Engineer: An arginine on a target helix, surrounded by the antibody's aromatic rings, marks this site on YhcF, an uncharacterized HTH-type transcriptional regulator from Bacillus subtilis.

The target is: MDNQFQSSKPIYLQIADQIFYRLVRKELLPGDKLPSVREMAIQTKVNPNTIQRTYSEMERLGIVETRRGQGTFIAEKAEIVDELKDKLTREVLEGFVKQMKELGLTKEEMLEGIKTFTEGG

The starting antibody Fv is: VH: QVQLVQSGAEVKKPGASVKVSCKASGYKFTDYSINWVRQATGQGLEWMGWMRPFSGSKGYAQKFQGRVTMTRNTSISTAYMELSSLRSEDTAVYYCARRPFSLNRGGVEFTEVWGQGTTVTVSS VL: QSVLTQPPSVSAAPGQKVTISCSGSSSNIGRNSVYWYQQLPGTAPKLLIYSNKYRASGIPDRFSGSKSGTSATLGITGLQTGDEADYYCGTYDSSLGIYGVFGGGTKLTVL

Predicted complex (target, then binder):
């Protein structure tokens, strides 16, 4: 992973979001093994302590399960993909609506704009 | 403060349907999953499924596939569970429960909230 | 006939310690987070422990959770008469698609 991080959000949360995107895109699946803390630290060029924090938070939230002596695995939780998709979708929508309101668009203008852009019409 | 208030007790005949409502207050309804769990008299807890109010996505326990529908109305912060083709063994207390945390809130509140329960009695 | 096995009952005197076991398999406890619930008579369940070992908000530290292999344990120290309740473990099971399961429950009597 070649990562560029935003200064407005903690790095450990940004790493978690990258993993979440891969799960939503089915590039990672429930039950898959994540890289070790050391391997992920090398891949992301991030301090191993930050990776450990990322994995620990994801475990606390039930997104991963650490299996002693085997590593860290994506949890096999019934709603995990839908939960992550809702989180990421909401973040995109919040940003979109905020920016469109700054441009002065009404709700109806936002909806028409999306329709035109996605359908070529 | 944070509350889930369920609809009142229901008495139904076999073959009928029941729709239980679960009105949320004191928090942002779309931030948390709703689970449905039932408990027959003197028995343990039985998970029925989950529903996510933001997207309306849902998943049902295989036992209830084809008989259960979980929905919501976000404008009134209310979740619904409808169970059709009722049998006597569906007699139970039905609970809605909010999951203890939300990824949108960074998992900062680990408080699970349950509704008061809705007794559904299925008898001929 | 729960896939998660709990003892039907346990008892101890006030001030003592009890543990409540929850035995499962590699398709549930072995892969997924365990939750513990307290159900006082005539009330809805209350979350005690989430994600194997973390206490829910407002739960005193005399309640603890742990997991090893395919088994989980709820520990209660300093027993009080108000702890008399039914206790359930819960997790996800992956053997027939991913779905929630509860243990059969354990009745705690405080003598």
């Amino acid at each position: 992973m070649d990562n560029q991080f935003q200064s407005s959000k903690p790095i450990y949360l940004q790493i978690a979001d990258q993993i979440f995107y891969r799960l939503v895109r089915k590039e990672l699946l429930p039950g898959d093994k994540l890289p070790s803390v050391r391997e992920m630290a090398i891949q992301t060029k991030v301090n191993p302590n930050t990776i450990q924090r990322t994995y620990s938070e994801m475990e606390r939230l039930g997104i991963v399960e650490t299996r002693r002596g085997q590593g860290t695995f994506i949890a096999e939780k019934a709603e995990i993909v839908d939960e992550l998709k809702d989180k990421l979708t909401r973040e995109v929508l919040e940003g979109f609506v905020k920016q469109m309101k700054e441009l002065g668009l009404t709700k109806e203008e936002m909806l028409e704009g999306i329709k035109t852009f996605t359908e070529g019409g | 403060q944070v509350q889930l208030v369920q609809s009142g007790a229901e008495v139904k005949k076999p073959g009928a349907s029941v729709k239980v409502s679960c009105k949320a207050s004191g928090y942002k309804f779309t931030d948390y999953s709703i689970n449905w769990v039932r408990q027959a008299t003197g028995q343990g807890l039985e998970w029925m499924g989950w529903m996510r109010p933001f997207s309306g996505s849902k998943g049902y326990a295989q036992k209830f596939q084809g008989r259960v529908t979980m929905t919501r109305n976000t404008s009134i912060s209310t979740a619904y569970m409808e169970l059709s083709s009722l049998r006597s063994e569906d007699t139970a207390v039905y609970y809605c429960a909010r999951r203890p945390f939300s990824l949108n809130r960074g998992g900062v509140e680990f408080t699970e909230v349950w509704g008061q329960g809705t007794t559904v009695t299925v008898s001929s | 006939q729960s896939v998660l096995t709990q003892p039907p009952s346990v008892s101890a005197a006030p001030g003592q310690k009890v543990t409540i076991s929850c035995s499962g398999s590699s398709s549930n406890i072995g892969r997924n987070s365990v939750y513990w619930y307290q159900q006082l008579p005539g009330t809805a369940p209350k979350l005690l422990i989430y994600s194997n070992k973390y206490r829910a908000s407002g739960i005193p530290d005399r309640f603890s959770g742990s997991k090893s292999g395919t088994s989980a344990t709820l520990g209660i120290t300093g027993l009080q008469t108000g702890d008399e309740a039914d206790y359930y473990c819960g997790t996800y099971d992956s053997s027939l698609g991913i779905y929630g399961v509860f243990g059969g429950g354990t009745k705690l009597t405080v003598l």

Analyst: That arginine is R60. Target residues carry no prefix, while H: and L: mark the binder's heavy and light chains, each numbered sequentially. All structures and binding effects here are predicted, not measured.

Engineer: True or false: S to N at position H:33, with Y to E at L:92, weakens predicted binding.

Analyst: False; it is about the same, and the start remains the parent sequence. L:E92 trades packing against K77 and A78 for a salt bridge to K77, while H:N33 loses serine's hydrogen bond to E79. These effects may cancel.

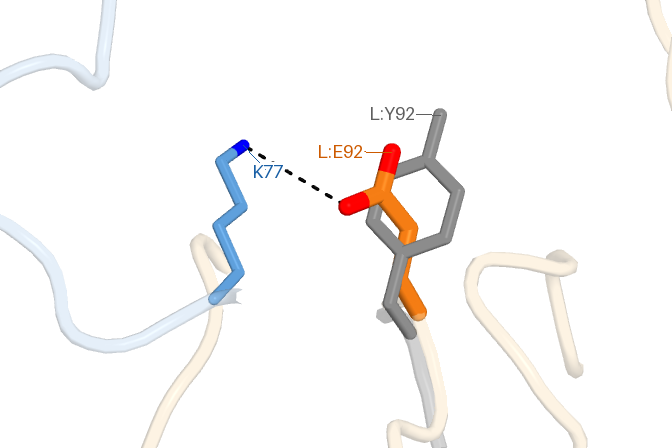
Y to E at L:92 beside K77, with the old side chain gray, the new orange and target residues blue. Here and below, any dashes link polar atoms that lie close in one sampled model; the text counts only contacts that most of the models share.

Engineer: Does S to Y at H:57, with Y to W at L:54, hold the target more firmly?

Analyst: No, far less firmly in the prediction. In the parent sequence, H:S57 rests against D82 and L:Y54 against R60. This candidate cannot be placed reliably, so contacts offer no explanation.

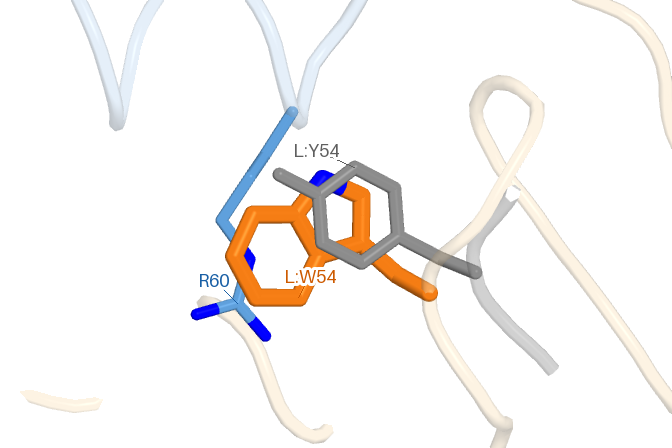
Y to W at L:54, with target R60.

Engineer: How would you classify R to Y at H:52 with F to I at H:110?

Analyst: Strongly affinity-reducing, as modelled. H:Y52 still touches D86 but cannot form arginine's salt bridge. H:I110 only grazes R60, where phenylalanine lies against R60 and L61. Either loss could matter.

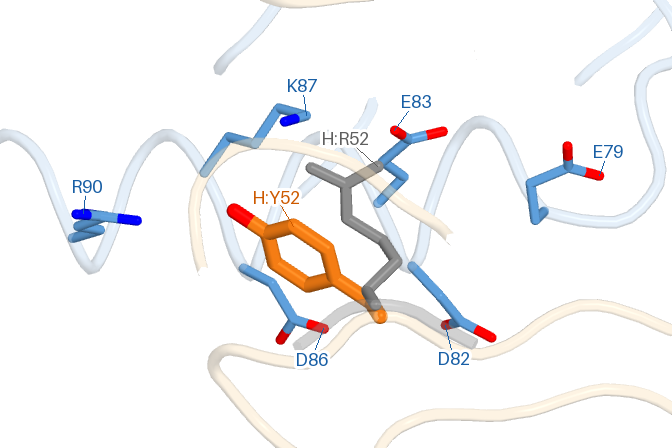
R to Y at H:52, among target D82, E83, D86 and K87.

Engineer: Do N to Q at H:104, G to K at H:107 and N to R at L:52 tighten or loosen the modelled complex?

Analyst: They loosen it. H:Q104 adds a hydrogen bond to its R90 contact, and L:R52 pairs with E59 instead of brushing E65. However, H:K107 finds no lasting partner, and L:S51 loses its bond to the R60 backbone. The cause is unclear.

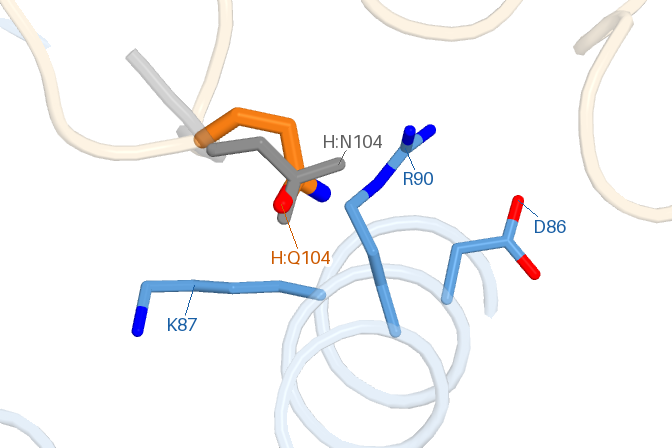
N to Q at H:104, near target D86, K87 and R90.

Engineer: Would you anticipate weaker binding from W to N at H:50 with F to Y at H:101?

Analyst: No, comparable binding is expected, so the parent sequence stays. The pose shifts, and tryptophan's packing against A78, E79 and D82 disappears. H:Y101 perhaps compensates: where phenylalanine simply touches L61, it hydrogen-bonds to that backbone and reaches K77 and E83.

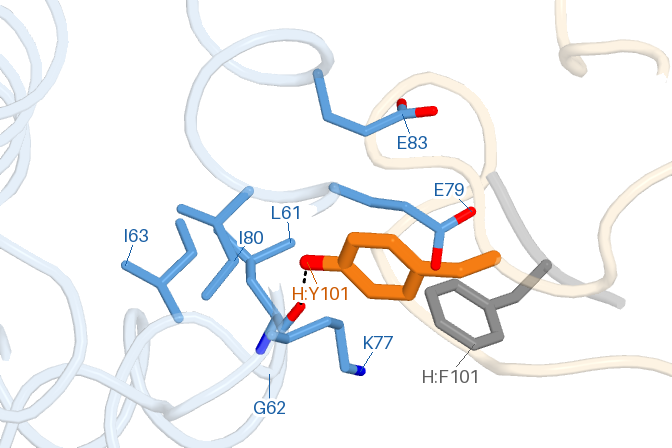
F to Y at H:101, with target L61, K77 and E83.

Engineer: True or false: G to N at H:107, with G to Y at L:100, weakens predicted binding.

Analyst: False; it improves, and this becomes the parent sequence. Neither new residue touches the target steadily, the glycines make little or no contact, and H:R99 loses its salt bridge to E79. The contacts do not explain the gain.

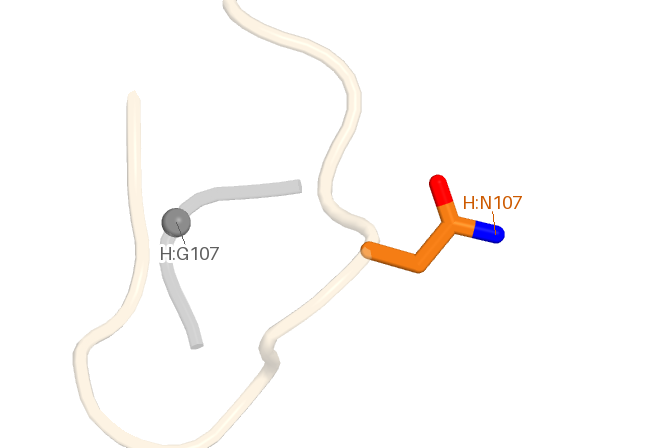
G to N at H:107, with no target residue close enough to draw.

Engineer: Is the target held more firmly with D to S at H:31, F to I at H:110 and S to N at L:33?

Analyst: No, probably less firmly in the model. H:S31 gives up the salt bridge to R90, and H:I110 loses the packing against R60 and L61. L:N33, like serine, only skims G62 and E65.

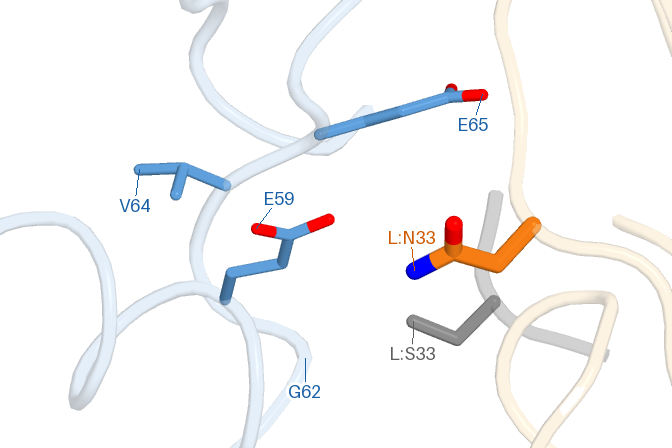
S to N at L:33, near target G62, V64 and E65.

Engineer: Classify I to G at L:98 on its own.

Analyst: Affinity-enhancing in the prediction, and carried forward. Isoleucine leans on A78, whereas glycine makes a backbone-to-backbone hydrogen bond with it. Removing the side chain plausibly lets the main chains approach.

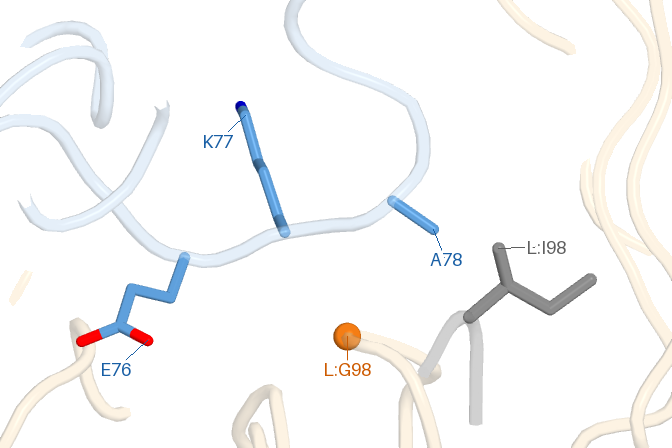
I to G at L:98, beside target E76, K77 and A78.

Engineer: Do S to K at H:55, L to I at H:103 and R to F at H:105 tighten or loosen the modelled complex?

Analyst: They tighten it, giving a new parent sequence. H:K55 turns a hydrogen bond with D86 into a salt bridge and also bonds to T89. H:F105 replaces an unengaged arginine and covers F20, L61, I63 and K87, while H:I103 leaves L61 and I63 to lie along D86, K87 and R90. A ring suits that hydrophobic patch, though no single substitution can be credited.

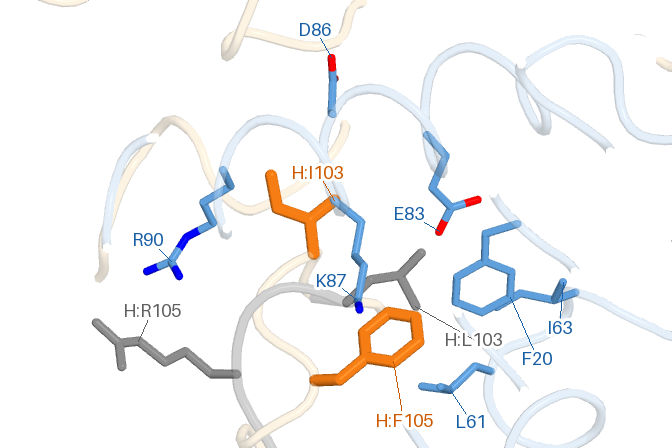
L to I at H:103 and R to F at H:105, with target F20, L61, I63, K87 and R90.

Engineer: Would you expect weaker binding from F to D at H:110, Y to W at L:54 and Y to D at L:92?

Analyst: No, similar binding is predicted, and the parent sequence stands. L:W54 keeps the contact with R60, and L:D92 the one with K77. H:D110 lets go of R60 and L61, so that phenylalanine appears dispensable here.

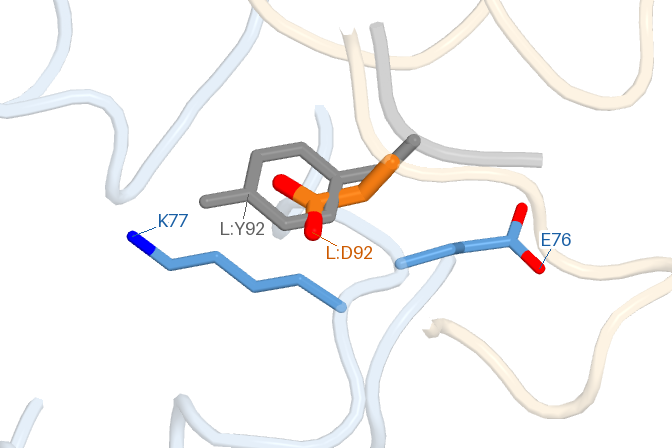
Y to D at L:92, beside target E76 and K77.

Engineer: True or false: S to N at H:33, with Y to F at L:50, weakens predicted binding.

Analyst: True. H:N33 keeps the hydrogen bond to E79 here, while L:F50 still touches R60 but lacks the hydroxyl that bonds to it. That loss is a plausible cause, although packing against D82 and T89 also slips.

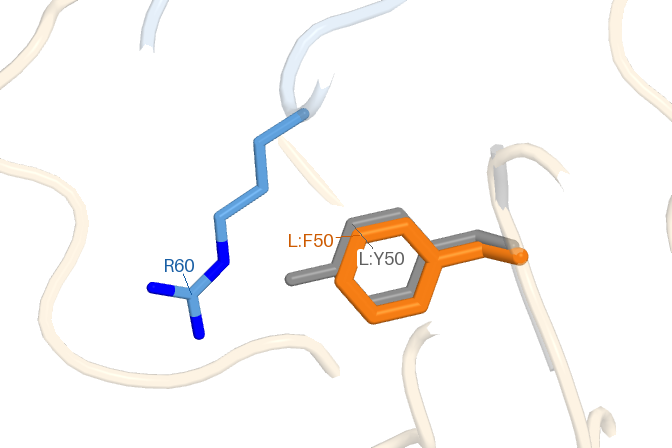
Y to F at L:50, with target R60.

Engineer: Does W to K at H:50, with G to L at L:98, give a firmer hold?

Analyst: No, a far weaker one is predicted. H:K50 gains salt bridges to E79 and E83 but loses tryptophan's contact with D82. L:L98 swaps the A78 backbone bond for packing, which fits the idea that bulk there is unwelcome.

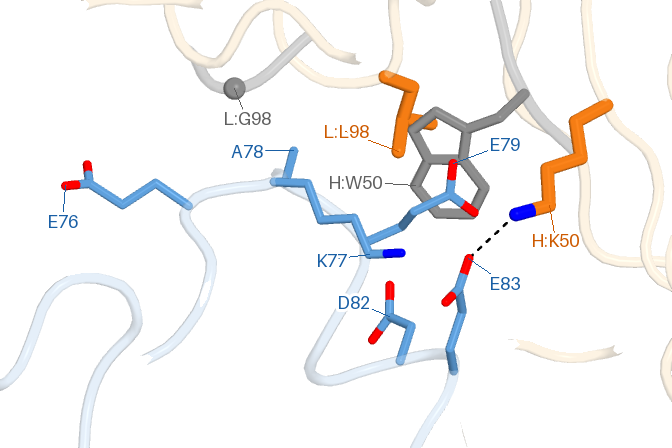
W to K at H:50 and G to L at L:98, with target A78, E79, D82 and E83.

Engineer: Classify the candidate with F to H at H:54, S to D at L:33 and Y to D at L:50.

Analyst: Strongly affinity-reducing, by prediction, with no trustworthy pose. In the parent sequence, H:F54 lies across D86, T89 and R90, L:S33 bonds to E65, and L:Y50 to R60. Lost packing or repulsion from E65 might contribute.

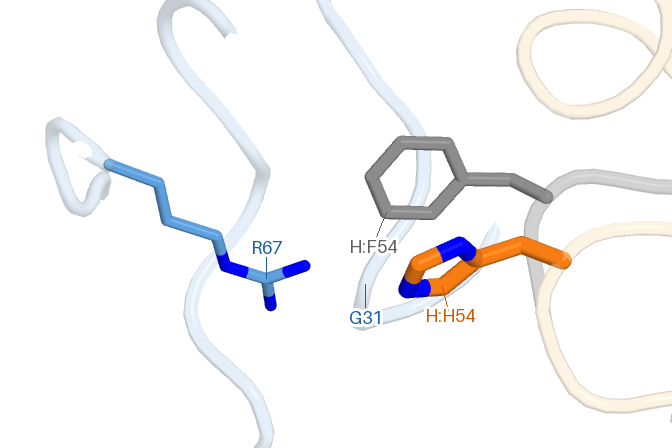
F to H at H:54, with target G31 and R67.

Engineer: Do S to K at H:33 and S to E at L:51 tighten or loosen the modelled complex?

Analyst: They loosen it greatly, and the pose moves. H:K33 replaces a hydrogen bond to E79 with a salt bridge, but L:E51 loses the R60 backbone bond and only brushes K77. Longer side chains may not fit where these serines sit.

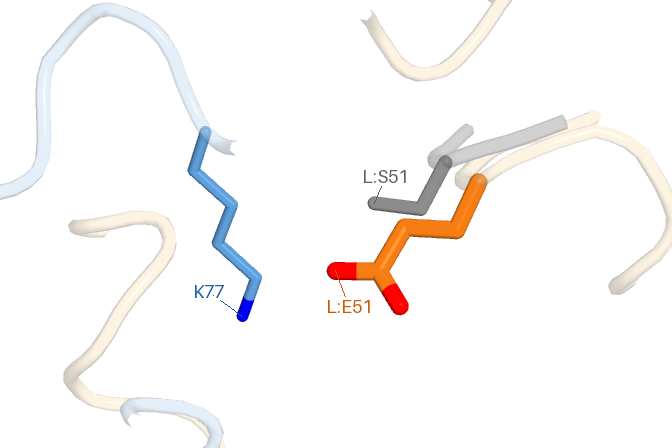
S to E at L:51, with target K77.

Engineer: Which candidate ranks highest overall?

Analyst: The one carrying H:K55, H:I103, H:F105, H:N107, L:G98 and L:Y100. Its predicted binding is far better than the start's, with a confidently modelled interface.

Its sequence is: VH: QVQLVQSGAEVKKPGASVKVSCKASGYKFTDYSINWVRQATGQGLEWMGWMRPFKGSKGYAQKFQGRVTMTRNTSISTAYMELSSLRSEDTAVYYCARRPFSINFGNVEFTEVWGQGTTVTVSS VL: QSVLTQPPSVSAAPGQKVTISCSGSSSNIGRNSVYWYQQLPGTAPKLLIYSNKYRASGIPDRFSGSKSGTSATLGITGLQTGDEADYYCGTYDSSLGGYYVFGGGTKLTVL

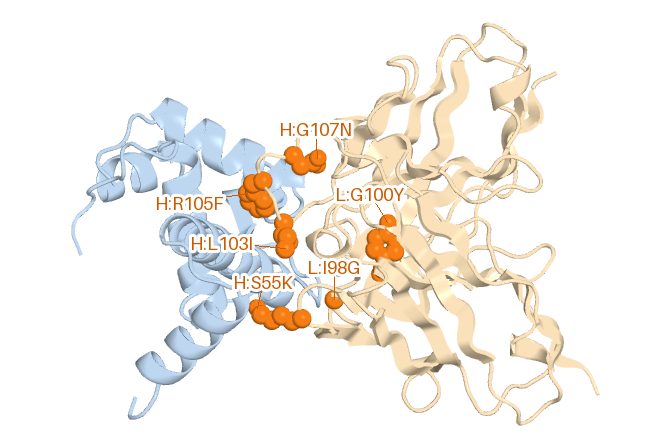
The whole final complex, with the target pale blue, the binder pale orange and side chains that differ from the start as orange spheres.

Engineer: What does this target want from a binder?

Analyst: Along the helix from E79 to R90, the predictions favor complementary charges, with H:R52 and H:K55 at D86 and H:D31 at R90, beside packing from H:F54 and H:I103. They favor a hydrophobic ring at H:105 over F20, L61 and I63, and hydrogen bonds to R60 from L:Y50 and the small L:S51. Glycine at L:98, bonded to the A78 backbone, is the only preference isolated by a single substitution. H:N107 and L:Y100 help as a pair, without steady contact.

The predictions argue against bulk at L:98, stripping R60 of its hydrogen bonds, and adding salt bridges at the expense of the existing fit.